# Shaping a nanobody against a bacterial cupin

## The starting design and how it sits

The starting design is a nanobody (VHH) directed at a cupin from Betaproteobacteria, possibly a single domain of that protein.

Target: MTTQGFVASHAKDARFERGLRSFFEYRDLGIHEATQGRVAAHVIRAAGGAAFLSQPHLHRTAFQLVYVLKGWIEFEYEGQGVVRLEAGSCVYQPPGIRHQELGHSDNVELFEVVLPGDFKTEEVSSVNP

Starting nanobody: QVQLQESGGGLVQAGGSLRLSCKASGILLSDYLTTWYRQAPGKERELVALILTDGTTNTVDSVKGRFTISRDNVQNTVYLEMNNLKPEDTAVYYCNAKALGEPESYWGQGTQVTVSS

Backbone model:
Amino acid sequence: MTTQGFVASHAKDARFERGLRSFFEYRDLGIHEATQGRVAAHVIRAAGGAAFLSQPHLHRTAFQLVYVLKGWIEFEYEGQGVVRLEAGSCVYQPPGIRHQELGHSDNVELFEVVLPGDFKTEEVSSVNP
Amino acid sequence: QVQLQESGGGLVQAGGSLRLSCKASGILLSDYLTTWYRQAPGKERELVALILTDGTTNTVDSVKGRFTISRDNVQNTVYLEMNNLKPEDTAVYYCNAKALGEPESYWGQGTQVTVSS
Repeated sequence: MTTQGFVASHAKDARFERGLRSFFEYRDLGIHEATQGRVAAHVIRAAGGAAFLSQPHLHRTAFQLVYVLKGWIEFEYEGQGVVRLEAGSCVYQPPGIRHQELGHSDNVELFEVVLPGDFKTEEVSSVNP
Repeated sequence: QVQLQESGGGLVQAGGSLRLSCKASGILLSDYLTTWYRQAPGKERELVALILTDGTTNTVDSVKGRFTISRDNVQNTVYLEMNNLKPEDTAVYYCNAKALGEPESYWGQGTQVTVSS
């Protein structure tokens, strides 16, 4: 008999690791392991250094939520235009919605929850086909 | 009627500089996301640089350090300053303006930039 893991992740013990892009760091919250890959959750923050504009993309998810903890971030979303998210803002990104980050503040921090915990990202040529 | 008019393109030697202009009428560019795109023959249109309504700028990696986008609110004009130009920068450059919360946008007709080696 197996049981789903319990986890508590405390900011005082946080460890941020760089993602593929050098201008963001990711703090794993232990949710992926605790849920056996069903859910992933991270705190994401600007890492400093020069940022650049990434290509538009989409995620093969069933659920993705982003909540802004500090600062701001702007995206363009398919069918919605430009959306500026500031501290306290929450966005639900539907499965496969095309989007592109336009910019962020130097102090931005985001909380992200995604299902499944492992998903594919696909680059696309434009935000609106 | 909204219009975007690009100018400042031309033929330049590799290593040279150009400044493109996108002058708007019918809208105030300070209320819009303004983006420069380019399209080389046989390639898809690609984003090059943008300036947000608050003046924040961003550029793609391939032109970072060489291209600078700016806005003059008095002239209602957005500029793309292009330095250290390379043959791969050869393309038609287009200006695009998009309001917050609007999926529709305005396009200019484009200006040709040709960089010879």

Every structure here is computed rather than measured, and each effect on binding reflects how a prediction rates the interface. Numbering runs sequentially along each chain and follows no antibody scheme.

The binder's CDR2 and nearby framework lie against the target loop around L53 and reach strand residues W72, E74, R84 and L102. Its CDR3 meets target E76 and V82. Each mutant is built from, and compared with, the best design so far, called the parent. All changes are in the binder.

## Where CDR2 and CDR3 meet the target

What happens with L50->W + K98->G + P103->Q?

The mutant comes out far behind in the prediction, with no reliable pose. In the parent, binder L50 rests on target L53 and L102, binder K98 forms a salt bridge with target E76, and binder P103 grazes target G79 and G81. Crowding by tryptophan or loss of the charge pair could be responsible.

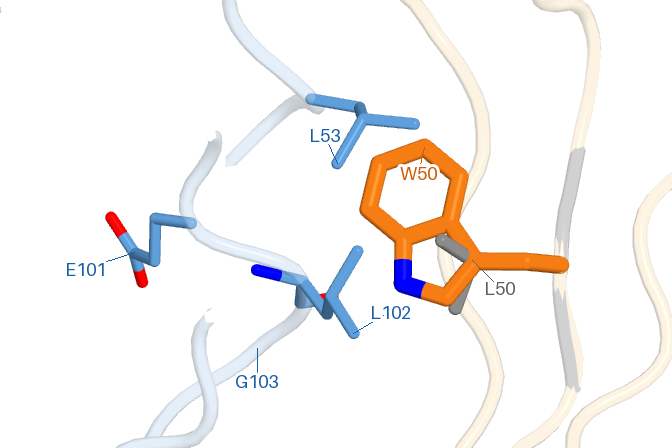
L50->W, overlaid on the parent's pose near target L53 and L102, with the old side chain gray, the new one orange and target residues blue. In every panel, a dashed line is a polar contact in that particular model; the description keeps to bonds found in a majority of the models.

How does N58->S + L100->I fare?

It is predicted to diminish binding sharply, and its placement is uncertain. Binder N58 hydrogen-bonds to the backbone of target L53 and L102, which the shorter serine may not reach. Isoleucine also reshapes the side chain lying on target V82, so either change could matter.

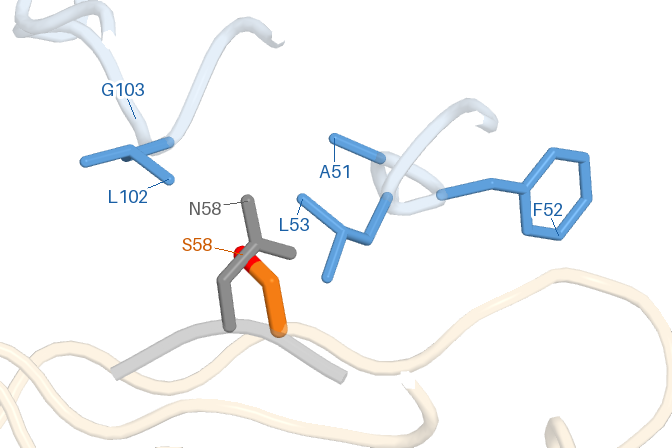
N58->S beside target F52, L53 and L102.

What does K98->W do alone?

Predicted binding falls steeply, and no dependable pose emerges. Lysine lays its flexible chain against target E76 and V82 and pairs its charge with E76. Tryptophan is bulky and neutral, so the loss suggests that this spot needs the charge, the slender shape or both.

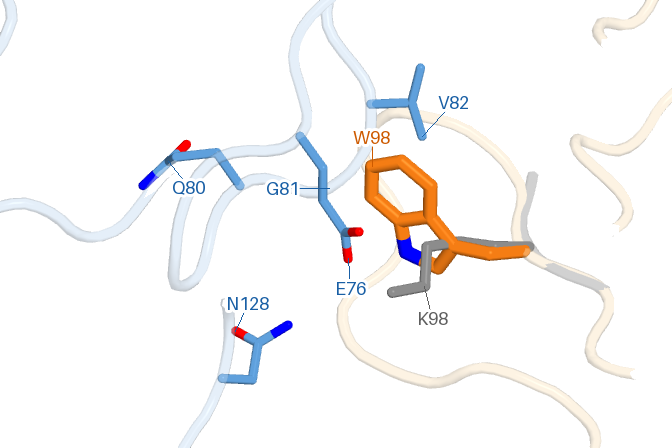
K98->W, overlaid on the parent's pose near target E76 and V82.

And N58->L by itself?

This mutant lands far behind in the prediction, without a settled pose. Leucine is close to asparagine in size but has no amide to bond with the target backbone. Those hydrogen bonds probably matter more than simply filling the space.

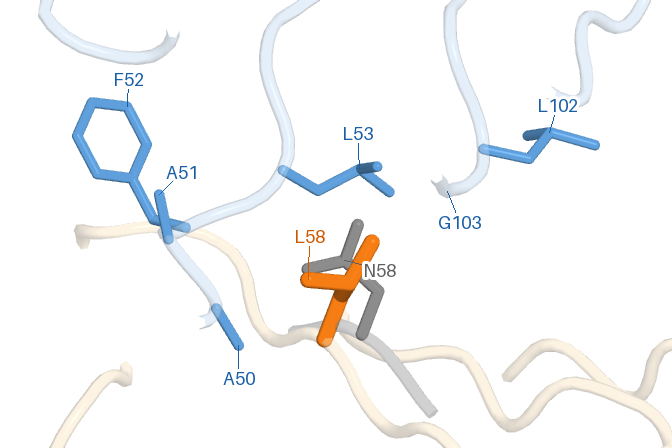
N58->L beside target F52, L53 and L102.

## The strands bearing target W72, E74 and V82

What follows from L52->R + L100->F?

The pair comes out ahead in the prediction and becomes the parent. Binder R52 keeps leucine's contacts with target W72 and E74, adding a salt bridge to E74 and a hydrogen bond to the backbone of target L102. Binder F100 still covers target V82, now with a broader ring.

There are costs: the arginine sits near the like-charged target R84, and the binder loses D54's salt bridge to R84, T56's contact with target W72 and N58's bond to target L53. Neither change can be credited separately.

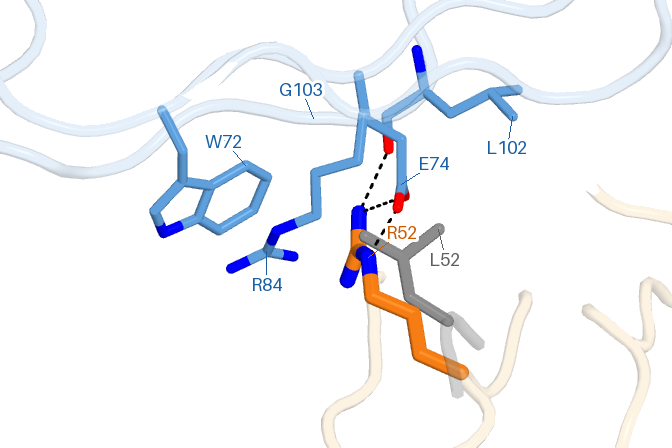
L52->R among target W72, E74, R84 and L102.

Where does L50->K + F100->Y + E102->T lead?

Binding is predicted to diminish greatly, with no trustworthy pose. Lysine brings a charge to where binder L50 touches the nonpolar target L102, a plausible penalty. The other changes add a hydroxyl near target V82 and replace binder E102, whose backbone bonds to target Q80. Their effects cannot be separated.

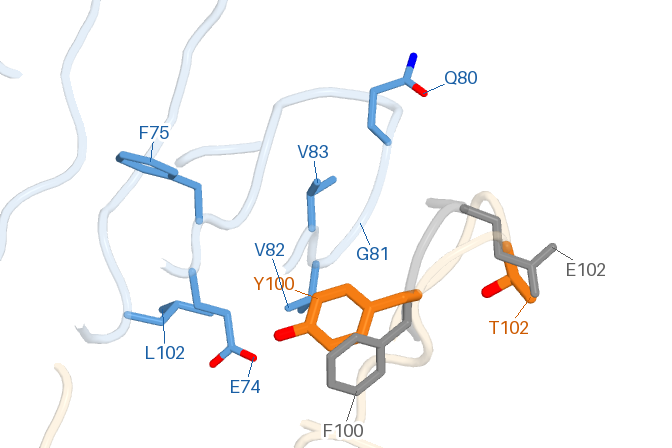
F100->Y + E102->T, overlaid on the parent's pose near target E74, Q80 and V82.

What about R52->Y + P103->R?

The prediction puts it far behind and cannot place it reliably. Tyrosine cannot make arginine's salt bridge with target E74, while a long, charged side chain replaces the compact proline against target G79. Either could disturb the fit.

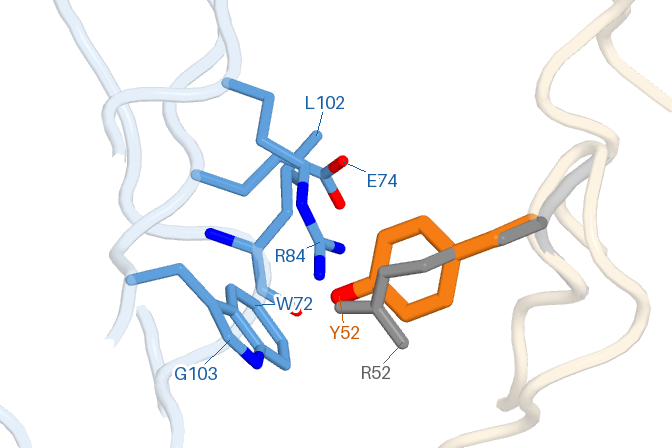
R52->Y, overlaid on the parent's pose near target W72, E74 and R84.

How does the interface respond to R52->G + G101->Y?

A large drop in binding is predicted, and the pose is unresolved. Glycine leaves no side chain to cover target W72 and E74. Meanwhile binder G101 shares a backbone hydrogen bond with target V82, a close approach that a tyrosine might obstruct.

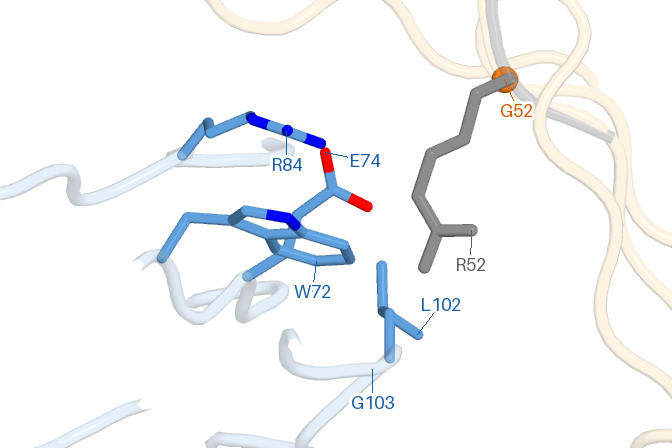
R52->G, overlaid on the parent's pose near target W72 and E74.

What is the effect of F100->P?

It falls far behind in the prediction. Proline only skims target V82, where phenylalanine lay firmly, and the salt bridge from binder K98 to target E76 disappears. Binder R52 also stops packing against target E74. A new hydrogen bond from binder E44 to target S125 does not compensate. Proline probably offers too little surface and may distort CDR3.

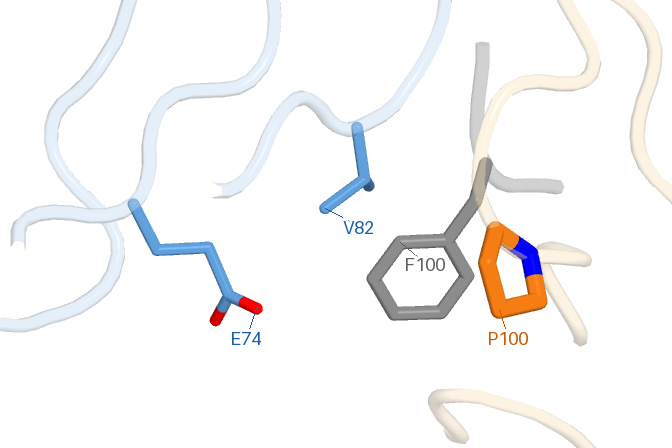
F100->P beside target E74 and V82.

How does R52->F + F100->Y compare with the parent?

These changes are predicted to boost binding, and both are carried forward. Binder F52 gives up the salt bridge but spreads over target W72, E74, L102 and G103. Binder Y100 stays on target V82 while also touching and hydrogen-bonding to E74. Binder D54 regains its salt bridge with target R84, and binder N58 gains a bond to the backbone of target L102.

Plausibly, tyrosine takes over as the polar partner of E74 while removing arginine relieves repulsion near R84. The earlier loss with F100->Y may therefore reflect the changes that accompanied it.

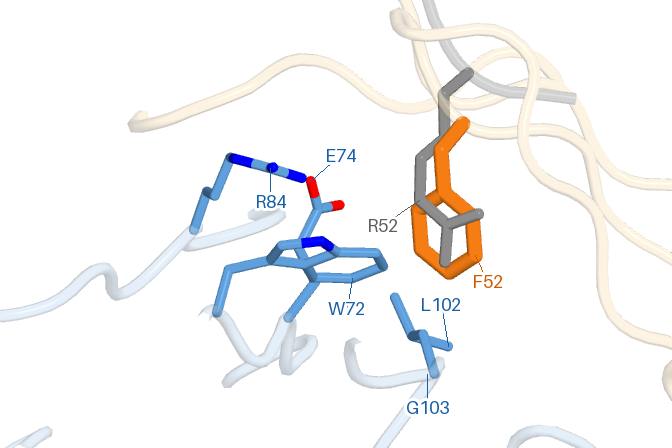
R52->F among target W72, E74, R84, L102 and G103.

## Binder position 52 and the surrounding loops

What comes of F52->G + E102->Y + P103->S?

The mutant trails far behind in the prediction, and its pose shifts. Binder G52 makes no lasting contact with the target. Binder Y102 keeps the backbone bond to target Q80, and binder S103 still touches target G79, so the bare patch over target W72 is the likeliest cause.

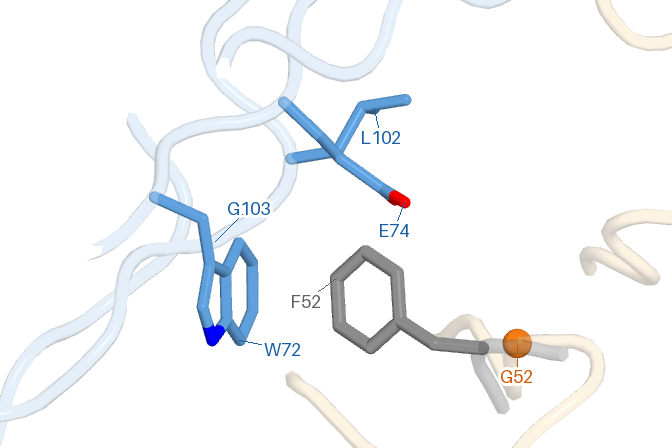
F52->G beside target W72, E74, L102 and G103.

What does F52->W do?

It is predicted to diminish binding. Tryptophan touches the same target residues as phenylalanine and adds a hydrogen bond to target E74, but binder D54 loses its salt bridge with target R84. The larger ring may displace that pair, at a cost the new bond does not repay.

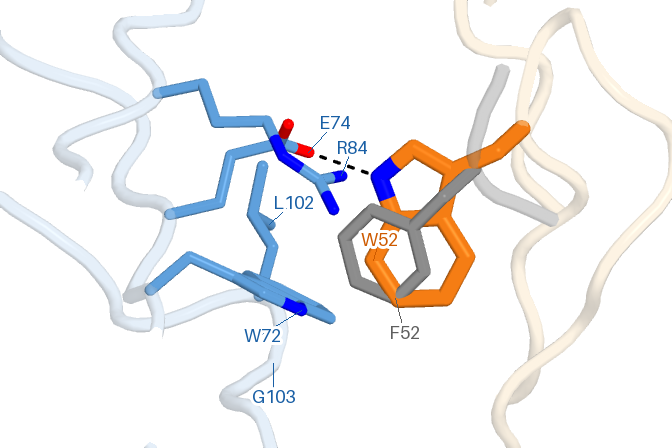
F52->W among target W72, E74, R84 and L102.

And F52->R + P103->Y?

This combination comes out far behind in the prediction. Arginine again bridges to target E74 and bonds to the backbone of target L102, but it packs only against target W72 and crowds the positive target R84. Binder D54 loses its salt bridge, and binder N58 its bond to target L102.

Binder Y103 extends from target G79 to N128, and binder E44 meets target S125. Arginine belonged to an earlier gain, so its value may depend on its neighbors, or Y103 may be the problem.

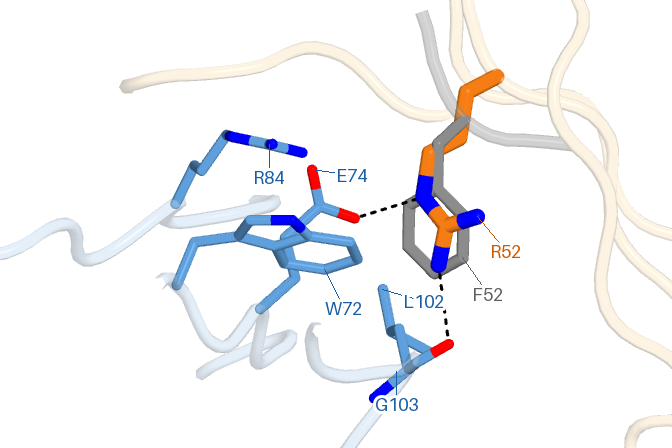
F52->R among target W72, E74, R84 and L102.

How does L50->V + F52->L + P103->A turn out?

It moves ahead in the prediction and becomes the parent. Binder V50 touches target L53 instead of L102, binder L52 covers just target W72 and E74, and binder A103 stays against target G79. Elsewhere, binder T59 regains a backbone bond with target L53, binder D61 meets target F52, and binder E44 hydrogen-bonds to target S125. The smaller side chains may together let the nanobody settle closer to the target's loops.

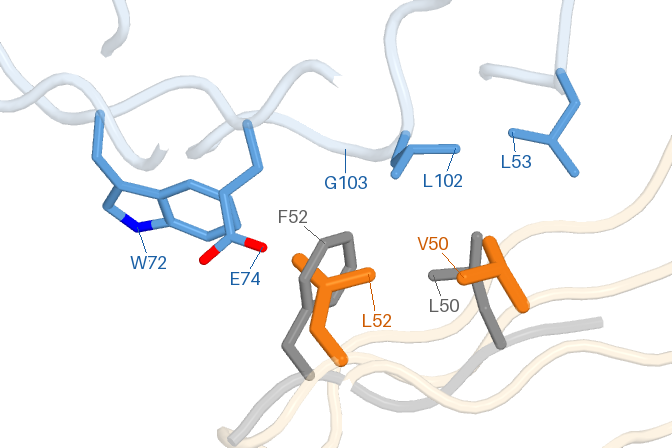
F52->L + L50->V near target L53, W72, E74 and L102.

## CDR1 beside target V82

What does L33->I bring?

A boost in binding is predicted, and the change is kept. Binder L33 touches target V82 and L102, whereas isoleucine touches only V82. Backbone bonds from binder A99 to target V82 and from binder E102 to target Q80 also vanish. The contacts do not explain this gain.

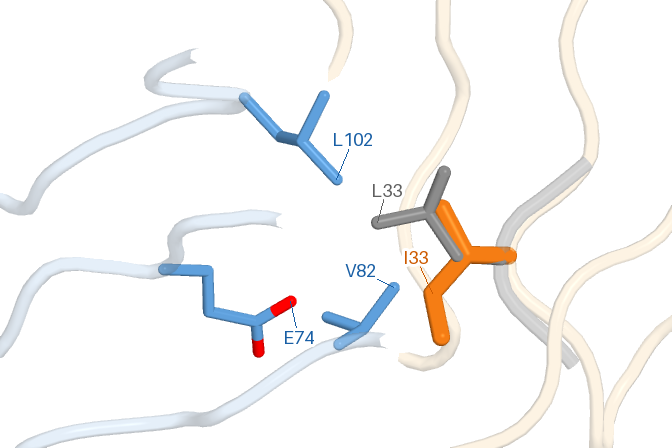
L33->I beside target E74, V82 and L102.

## What this target wants

The best design overall carries L33->I + L50->V + L100->Y + P103->A, with position 52 back at leucine. It comes out far ahead of the start in the prediction, with a confidently modelled interface.

Final nanobody: QVQLQESGGGLVQAGGSLRLSCKASGILLSDYITTWYRQAPGKERELVAVILTDGTTNTVDSVKGRFTISRDNVQNTVYLEMNNLKPEDTAVYYCNAKAYGEAESYWGQGTQVTVSS

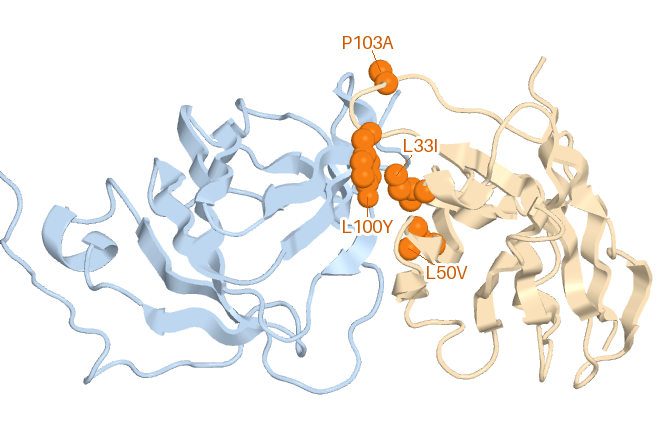
The final complex, with the target pale blue, the binder pale orange and side chains that differ from the start as orange spheres.

The predictions favor keeping binder N58, whose amide reaches the target backbone, and binder K98, paired with target E76. At binder position 52 they favor a moderately sized hydrophobic side chain over target W72 and E74, leaving binder D54 paired with target R84. At position 100 they favor an aromatic ring on target V82, with tyrosine also bonding to target E74.

Isoleucine is preferred to leucine at binder position 33. Compact residues at 50 and 103 and glycine at 101 accompany the best result, though none is tested alone.

The clearest changes to avoid are leucine at 58, proline at 100 and tryptophan at 52 or 98. Glycine at 52, tryptophan or lysine at 50, and large residues at 103 appear only in combinations predicted to bind far more weakly.